The target is a DUF3052 domain-containing protein from the Terrabacteria group. The site considered here spans two helical stretches and a neighbouring loop, where hydrophobic side chains lie among several glutamates and a lysine.

Target sequence: MADAWKKLMLHKAKRPLALNVPGGDYEKLLGSLPEGSVVETEPTGENGAYDFVHLFVTSVAELEEKGPLALAAIQHDGVLWFSYPKKTSKIKTDINRDAGWKIVRAAGYEAVTQVAIDETWSALRFRPASAIPTLTRSFTND

The starting binder, a 113-residue nanobody: QVQLQESGGGLVQPGGSLRLSCAASGTTFSLSFMGWYRQAPGKERELVASILGESGTFYAESVEGRFTISRDNVKNTLYLQMNSLKPEDTAMYYCRDLVSQSWGQGTQVTVSS

Backbone model:
Amino acid sequence: MADAWKKLMLHKAKRPLALNVPGGDYEKLLGSLPEGSVVETEPTGENGAYDFVHLFVTSVAELEEKGPLALAAIQHDGVLWFSYPKKTSKIKTDINRDAGWKIVRAAGYEAVTQVAIDETWSALRFRPASAIPTLTRSFTND
Amino acid sequence: QVQLQESGGGLVQPGGSLRLSCAASGTTFSLSFMGWYRQAPGKERELVASILGESGTFYAESVEGRFTISRDNVKNTLYLQMNSLKPEDTAMYYCRDLVSQSWGQGTQVTVSS
Repeated sequence: MADAWKKLMLHKAKRPLALNVPGGDYEKLLGSLPEGSVVETEPTGENGAYDFVHLFVTSVAELEEKGPLALAAIQHDGVLWFSYPKKTSKIKTDINRDAGWKIVRAAGYEAVTQVAIDETWSALRFRPASAIPTLTRSFTND
Repeated sequence: QVQLQESGGGLVQPGGSLRLSCAASGTTFSLSFMGWYRQAPGKERELVASILGESGTFYAESVEGRFTISRDNVKNTLYLQMNSLKPEDTAMYYCRDLVSQSWGQGTQVTVSS
């Protein structure tokens, strides 16, 4: 609960967008928001308009349906999060840290960081492969 | 307002080919994030292929190697070349502009022997 938005780097965002939020209330899900933060929930129809995008999905099918919208909304090397249900949640899913990400990788992105939001949701951050220094792409970086 | 008009659907034999077109018009349109979706009777609408920015493309596993998405920026037209068609490809096919979230009206593809 505490520090969820800090782990997501939300405090650095100038124009954050949260999509398909469980329960429809991003602040309630995170417990709090950074002071003065306003998180949009409907994209404006401008390509690359947001420096922070966070999409929630429960399956590969849903990621394929909705992921392209998130990919269209995020600016180059903006903070891009995809959240999916933890293995320990009651939500059945075919996504995990290592599986289900073909569409995101097809857009030229690679996973770089995973954080827990709460008991139900993990968040996985993606960056353009071209923006990732090889020295910082380690699965053992705990 | 973005408007999308699909065409090129029809009846074709298994193993045949079709090319779908999606003519796009309106303001603030970009072919950089476009998709083809399909919906078979009794099934949910699913992504078939997508253009994801300047160079990214995605194909559903069921169509990879058989379908090709492309665009003509001069004509503002998105294409789906469908080769080696199978009866399971029978569906209504929809064009979508992912930036504006606009949908076309759909074009029917029926693959039947």

Numbering is sequential along each chain and follows no antibody scheme. However plausible they look, all structures and binding effects here were computed, not measured.

In the starting model, the binding loops touched the target through Phe33 (CDR1), Leu52 and Phe58 (CDR2), and Leu98, Val99 and Gln101 (CDR3). In the framework, Leu47 met target Glu64, while the binder's own Glu64 formed a salt bridge with target Lys102.

## Mutant 1

F58V/V99L left the modelled interface about as good as before, so the starting design stayed. Binder Phe58 had rested against target Glu64, Lys102, Ile103 and Ala106; valine only grazed the last three. Binder residue 99 moved from the target's loop residues Glu46 and Asn47 to its helical Pro68, Leu69 and Ala72. The nanobody shifted and lost its salt bridge, with the new packing perhaps offsetting the losses.

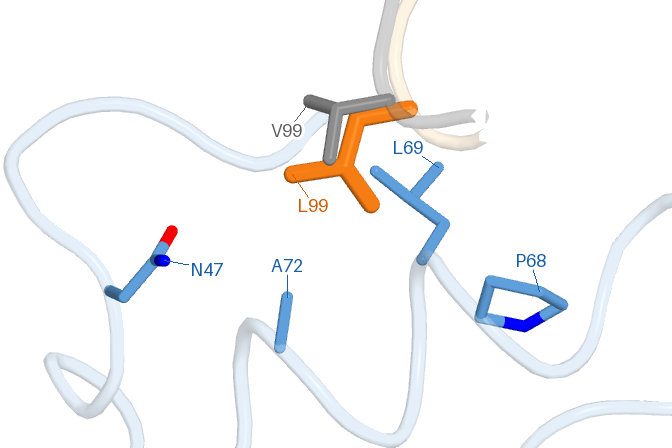
V99L near target Asn47, Pro68, Leu69 and Ala72 (blue), with the old side chain gray, the new one orange and the old binder overlaid on the new pose. In every panel, a dashed line is a polar contact in that particular model; the text follows the consensus of the predictions, so the two can differ.

## Mutant 2

With F33L/F58M, the modelled interface deteriorated sharply. Binder Phe33 had contacted target Asn47, Leu71 and Ala72, and Phe58 had bridged both helical stretches. Without these rings the nanobody could not be placed reliably, leaving no new contacts to interpret.

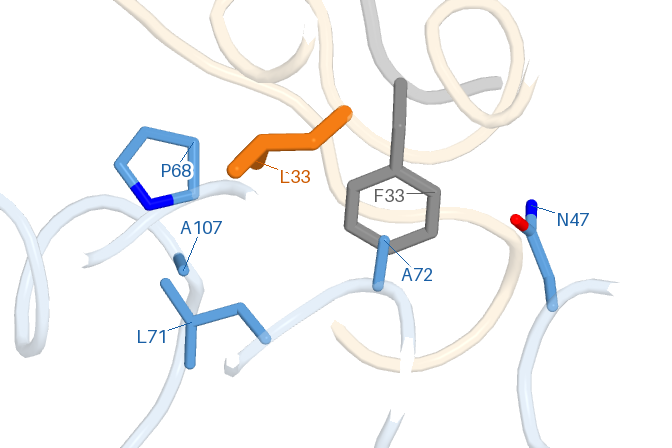
F33L beside target Asn47, Pro68, Leu71, Ala72 and Ala107.

## Mutant 3

F33I alone made the modelled interaction much weaker. Isoleucine kept target Ala72 but lost Asn47 and Leu71. A hydrophobic side chain was apparently not enough without the ring's reach from helix to loop.

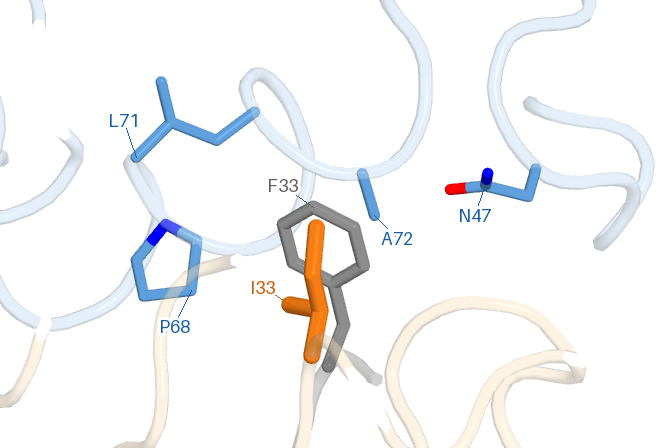
F33I with target Asn47, Pro68, Leu71 and Ala72.

## Mutant 4

F29S/L52F improved the modelled interface and became the best design so far. Binder Leu52 had touched target Pro68 and Ala107, and phenylalanine added Leu71 and Ile103, plausibly covering more of this hydrophobic patch. Binder Arg96 and Leu98 also gained target Leu69. Residue 29 in CDR1 had no lasting target contact in either form, though an indirect effect remained possible.

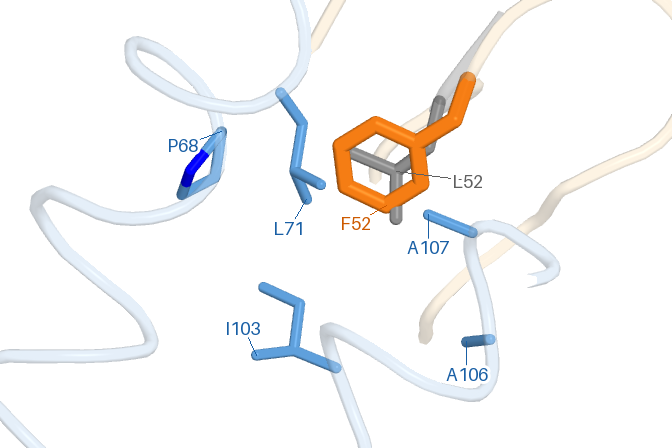
L52F among target Pro68, Leu71, Ile103 and Ala107.

## Mutant 5

The modelled interaction got far weaker with F33L/S100A. Like isoleucine earlier, binder Leu33 held only target Ala72, and binder Leu98 lost target Leu69. Residue 100 in CDR3 merely brushed target Gly45 before and after, making the missing ring the likelier cause.

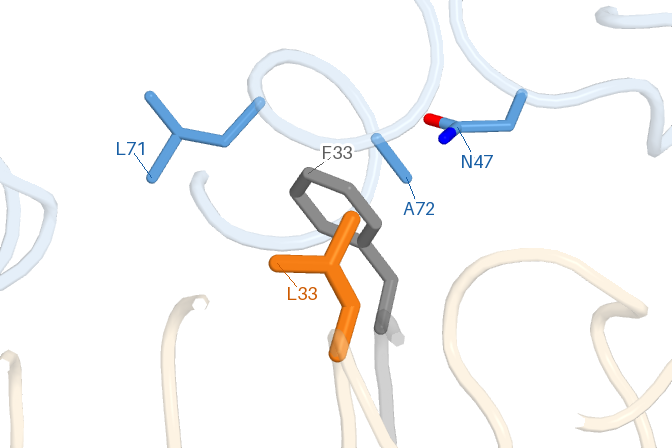
F33L facing target Asn47, Leu71 and Ala72.

## Mutant 6

L98V made little difference to the modelled interaction and was not kept. The smaller side chain still reached target Pro68 and Leu69. Binder Arg96 traded contact with target Leu69 for a hydrogen bond to the target's Glu65 backbone, while binder Gln101 lost target Pro43.

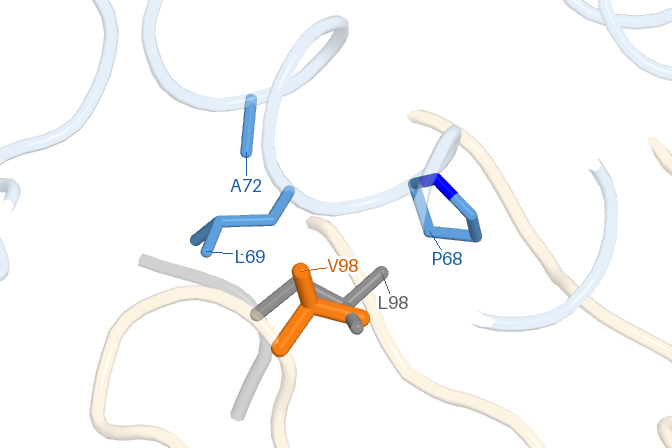
L98V next to target Pro68, Leu69 and Ala72.

## Mutant 7

After F58R/V99I, the modelled interface deteriorated badly, and no dependable binding arrangement emerged. Arginine put a positive charge where the binder's ring had lain against target Lys102 and Ile103, a plausible mismatch. However, binder Val99 was also enlarged beside target Gly45, Glu46 and Asn47, so the cause stayed uncertain.

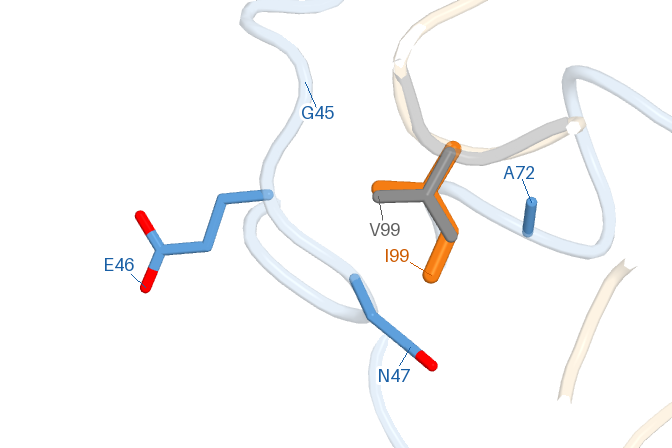
V99I near target Gly45, Glu46, Asn47 and Ala72, with the mutant overlaid on the earlier design's pose.

## Mutant 8

F52Y/L98V gave a much weaker modelled interaction. Binder Tyr52 kept target Pro68, Ile103 and Ala107 but lost Leu71, and binder Val99 lost target Asn47. Val98 retained leucine's partners. Since L98V alone had been neutral, the tyrosine was implicated, perhaps because its hydroxyl suited the nonpolar patch poorly.

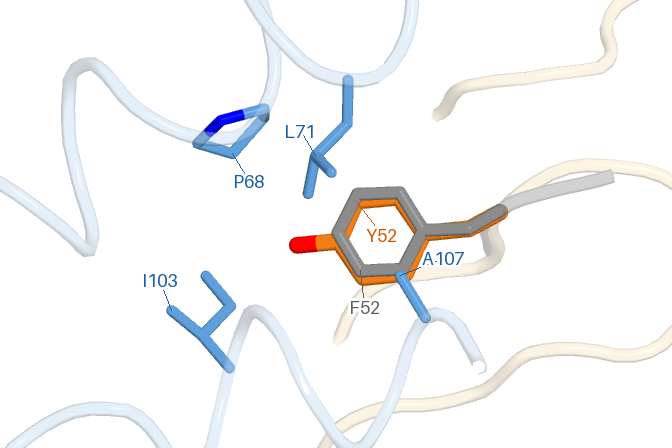
F52Y amid target Pro68, Leu71, Ile103 and Ala107.

## Mutant 9

The reversion F52L left the modelled interaction essentially unchanged. Leucine gave up target Leu71 and Ile103, keeping Pro68 and Ala107. The ring's extra contacts therefore could not by themselves explain the gain from F29S/L52F. The best design so far retained both Ser29 and Phe52.

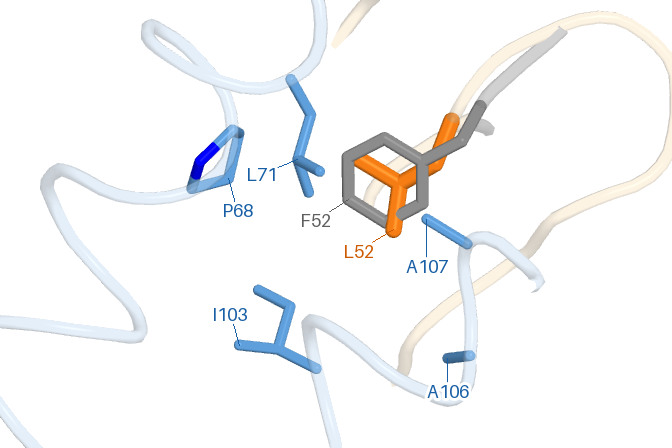
F52L with target Pro68, Leu71, Ile103 and Ala107.

## Mutant 10

G56Y/V99L caused a steep deterioration of the modelled interface. In CDR2, Gly56 had skimmed target Ala106, whereas tyrosine lay against Ala107 and Gly108. Binder Leu99 kept valine's loop contacts and added target Ala72. Yet binder Arg96 and Leu98 both lost target Leu69, and binder Gln101 lost target Pro43, suggesting that the added bulk unsettled CDR3.

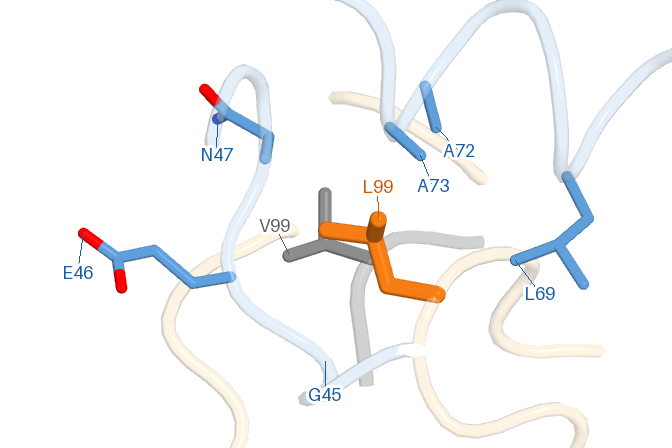
V99L alongside target Gly45, Glu46, Asn47 and Ala72.

## Mutant 11

With G56A, the modelled interaction got stronger, and this became the best design so far. In place of glycine's glancing contact with target Ala106, alanine settled against Ala107. Binder Tyr37 gained packing with target Glu65, although binder Gln101 lost target Leu69. One methyl group may have filled a small gap or steadied CDR2.

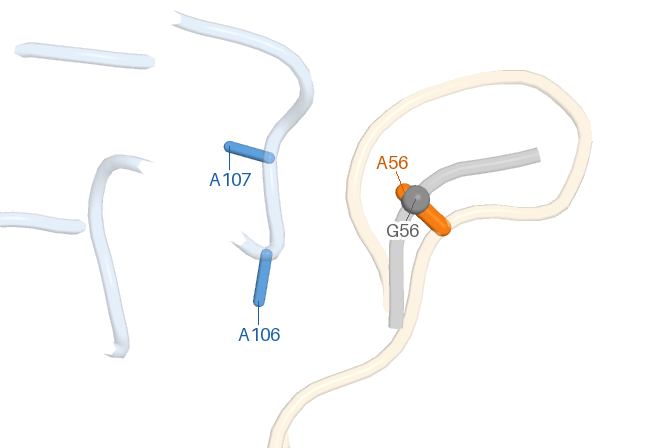
G56A beside target Ala106 and Ala107.

## Mutant 12

The modelled interface deteriorated greatly with F58Y/S100G. Binder Tyr58 kept phenylalanine's partners and added a hydrogen bond to target Glu64, while binder residue 100 still only grazed target Gly45. Binder Tyr37 lost its packing with target Glu65, but the contacts did not readily explain so large a drop. Burying a hydroxyl or loosening CDR3 with glycine might have been costly.

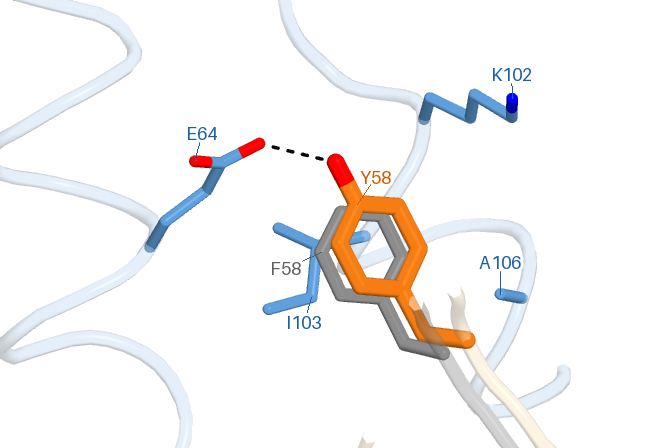
F58Y near target Glu64, Lys102, Ile103 and Ala106.

## Mutant 13

F52M/F58I made the modelled interaction far weaker. Binder Met52 reached only target Pro68 and Ala107, and binder Ile58 only target Ile103 and Ala106. The nanobody shifted, separating its Phe33 from target Asn47 and its Tyr37 from target Glu65. Leucine at 52 had been tolerated with the same contacts as methionine, so suspicion fell more on position 58.

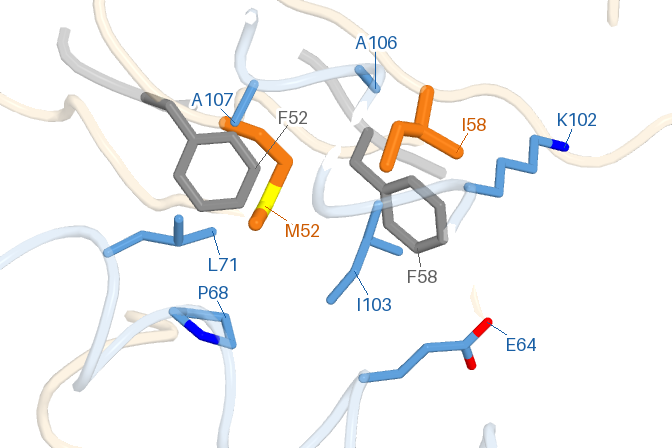
F52M/F58I with target Glu64, Pro68, Leu71, Lys102, Ile103, Ala106 and Ala107.

## Mutant 14

On its own, F58V weakened the modelled interaction severely. Of the ring's contacts, only a light touch on target Ala106 remained. The nanobody moved, and its Tyr37 lost both packing and a backbone hydrogen bond with target Glu65. The same mutation had been tolerated alongside V99L in the starting design, so its cost seemed to depend on the surrounding sequence.

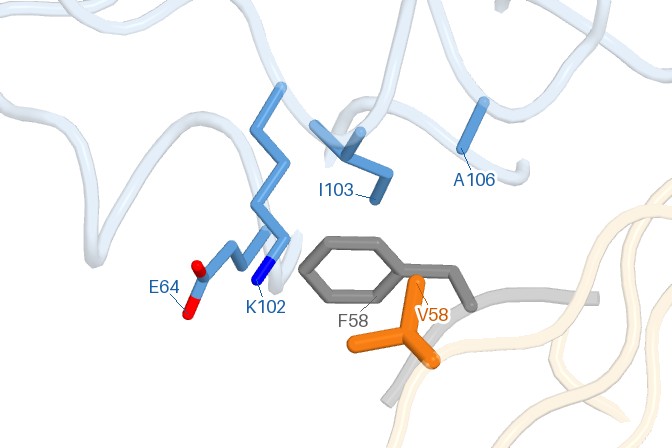
F58V facing target Glu64, Lys102, Ile103 and Ala106.

## Mutant 15

L98F/Q101R strengthened the modelled interaction, and both mutations were carried forward. Binder Phe98 covered target Pro68 and Leu69, as leucine had. Binder Arg101 kept glutamine's contact with target Pro43, added Leu69 and formed a salt bridge with Glu42. Binder Tyr37 and Arg96 gained hydrogen bonds to the target backbone at Glu64 and Glu65, respectively. A long, positive side chain plausibly suited this acidic edge, but neither mutation was tested alone.

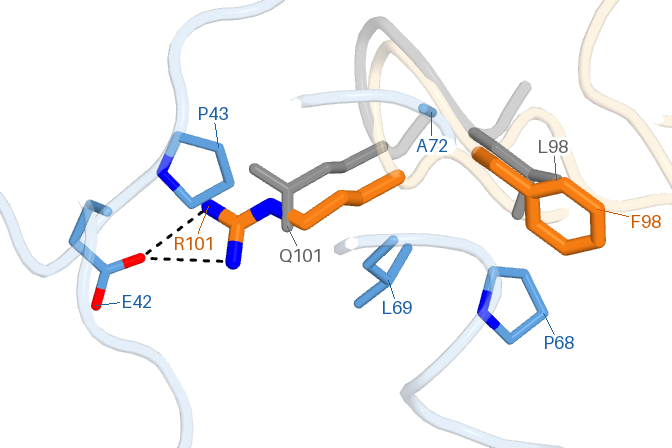
L98F/Q101R beside target Glu42, Pro43, Pro68 and Leu69.

## Mutant 16

With F52W, the modelled interface deteriorated sharply. Tryptophan kept target Pro68, Leu71 and Ile103 and reached Glu64 and Gly67, but lost Ala107. Binder Ala56 also lost that alanine, binder Phe33 lost target Asn47, and binder Tyr37 lost its hydrogen bond to target Glu64. The larger ring probably displaced its neighbours.

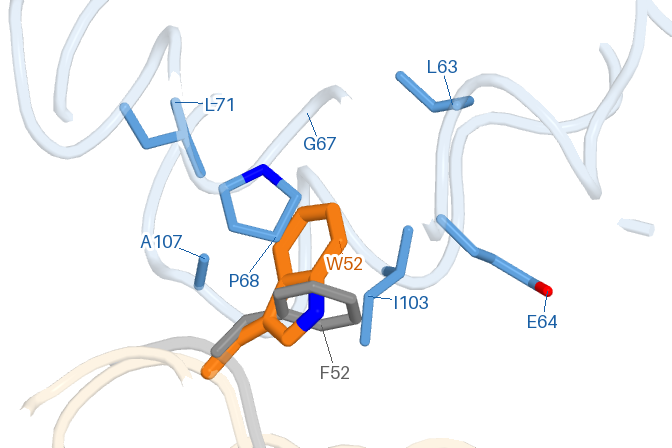
F52W among target Glu64, Gly67, Pro68, Leu71, Ile103 and Ala107, with the old binder overlaid on the new pose.

## What this target wants

The best design overall was mutant 15, carrying F29S/L52F/G56A/L98F/Q101R. Its modelled interface was greatly improved over the start and was predicted with confidence.

Final sequence: QVQLQESGGGLVQPGGSLRLSCAASGTTSSLSFMGWYRQAPGKERELVASIFGESATFYAESVEGRFTISRDNVKNTLYLQMNSLKPEDTAMYYCRDFVSRSWGQGTQVTVSS

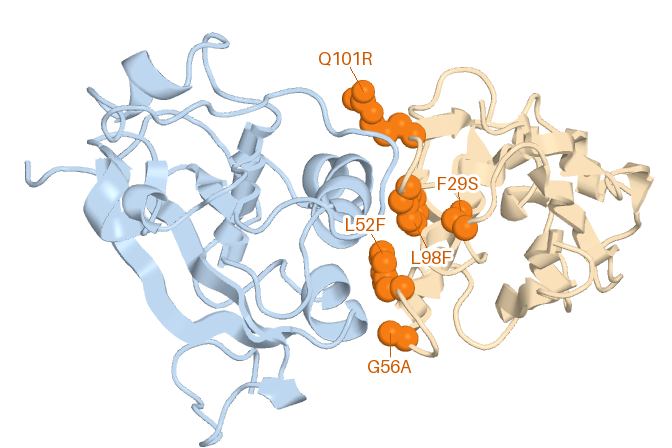
The final complex, with the target pale blue, the binder pale orange and side chains that differ from the start as orange spheres.

The predictions favor phenylalanines at binder positions 33 and 58, the first linking target Asn47 to Leu71 and Ala72, the second spanning both helical stretches. Position 52 suits phenylalanine or leucine against target Pro68 and Ala107, with a small alanine nearby at 56. In CDR3, they favor a hydrophobic residue at 98, valine at 99 along the target's loop and, together with Phe98, arginine at 101 facing target Glu42. Backbone hydrogen bonds from binder Tyr37 and Arg96, and the salt bridge to target Lys102, complete the modelled interface.

They argue against aliphatic replacements at binder position 33, tyrosine or tryptophan at 52, and added bulk at 56 and 99 together. Replacing Phe58 was tolerated only once, in a shifted arrangement. Extra contacts at a mutated residue did not guarantee a stronger predicted interaction, so each is best weighed against what the rest of the binder loses.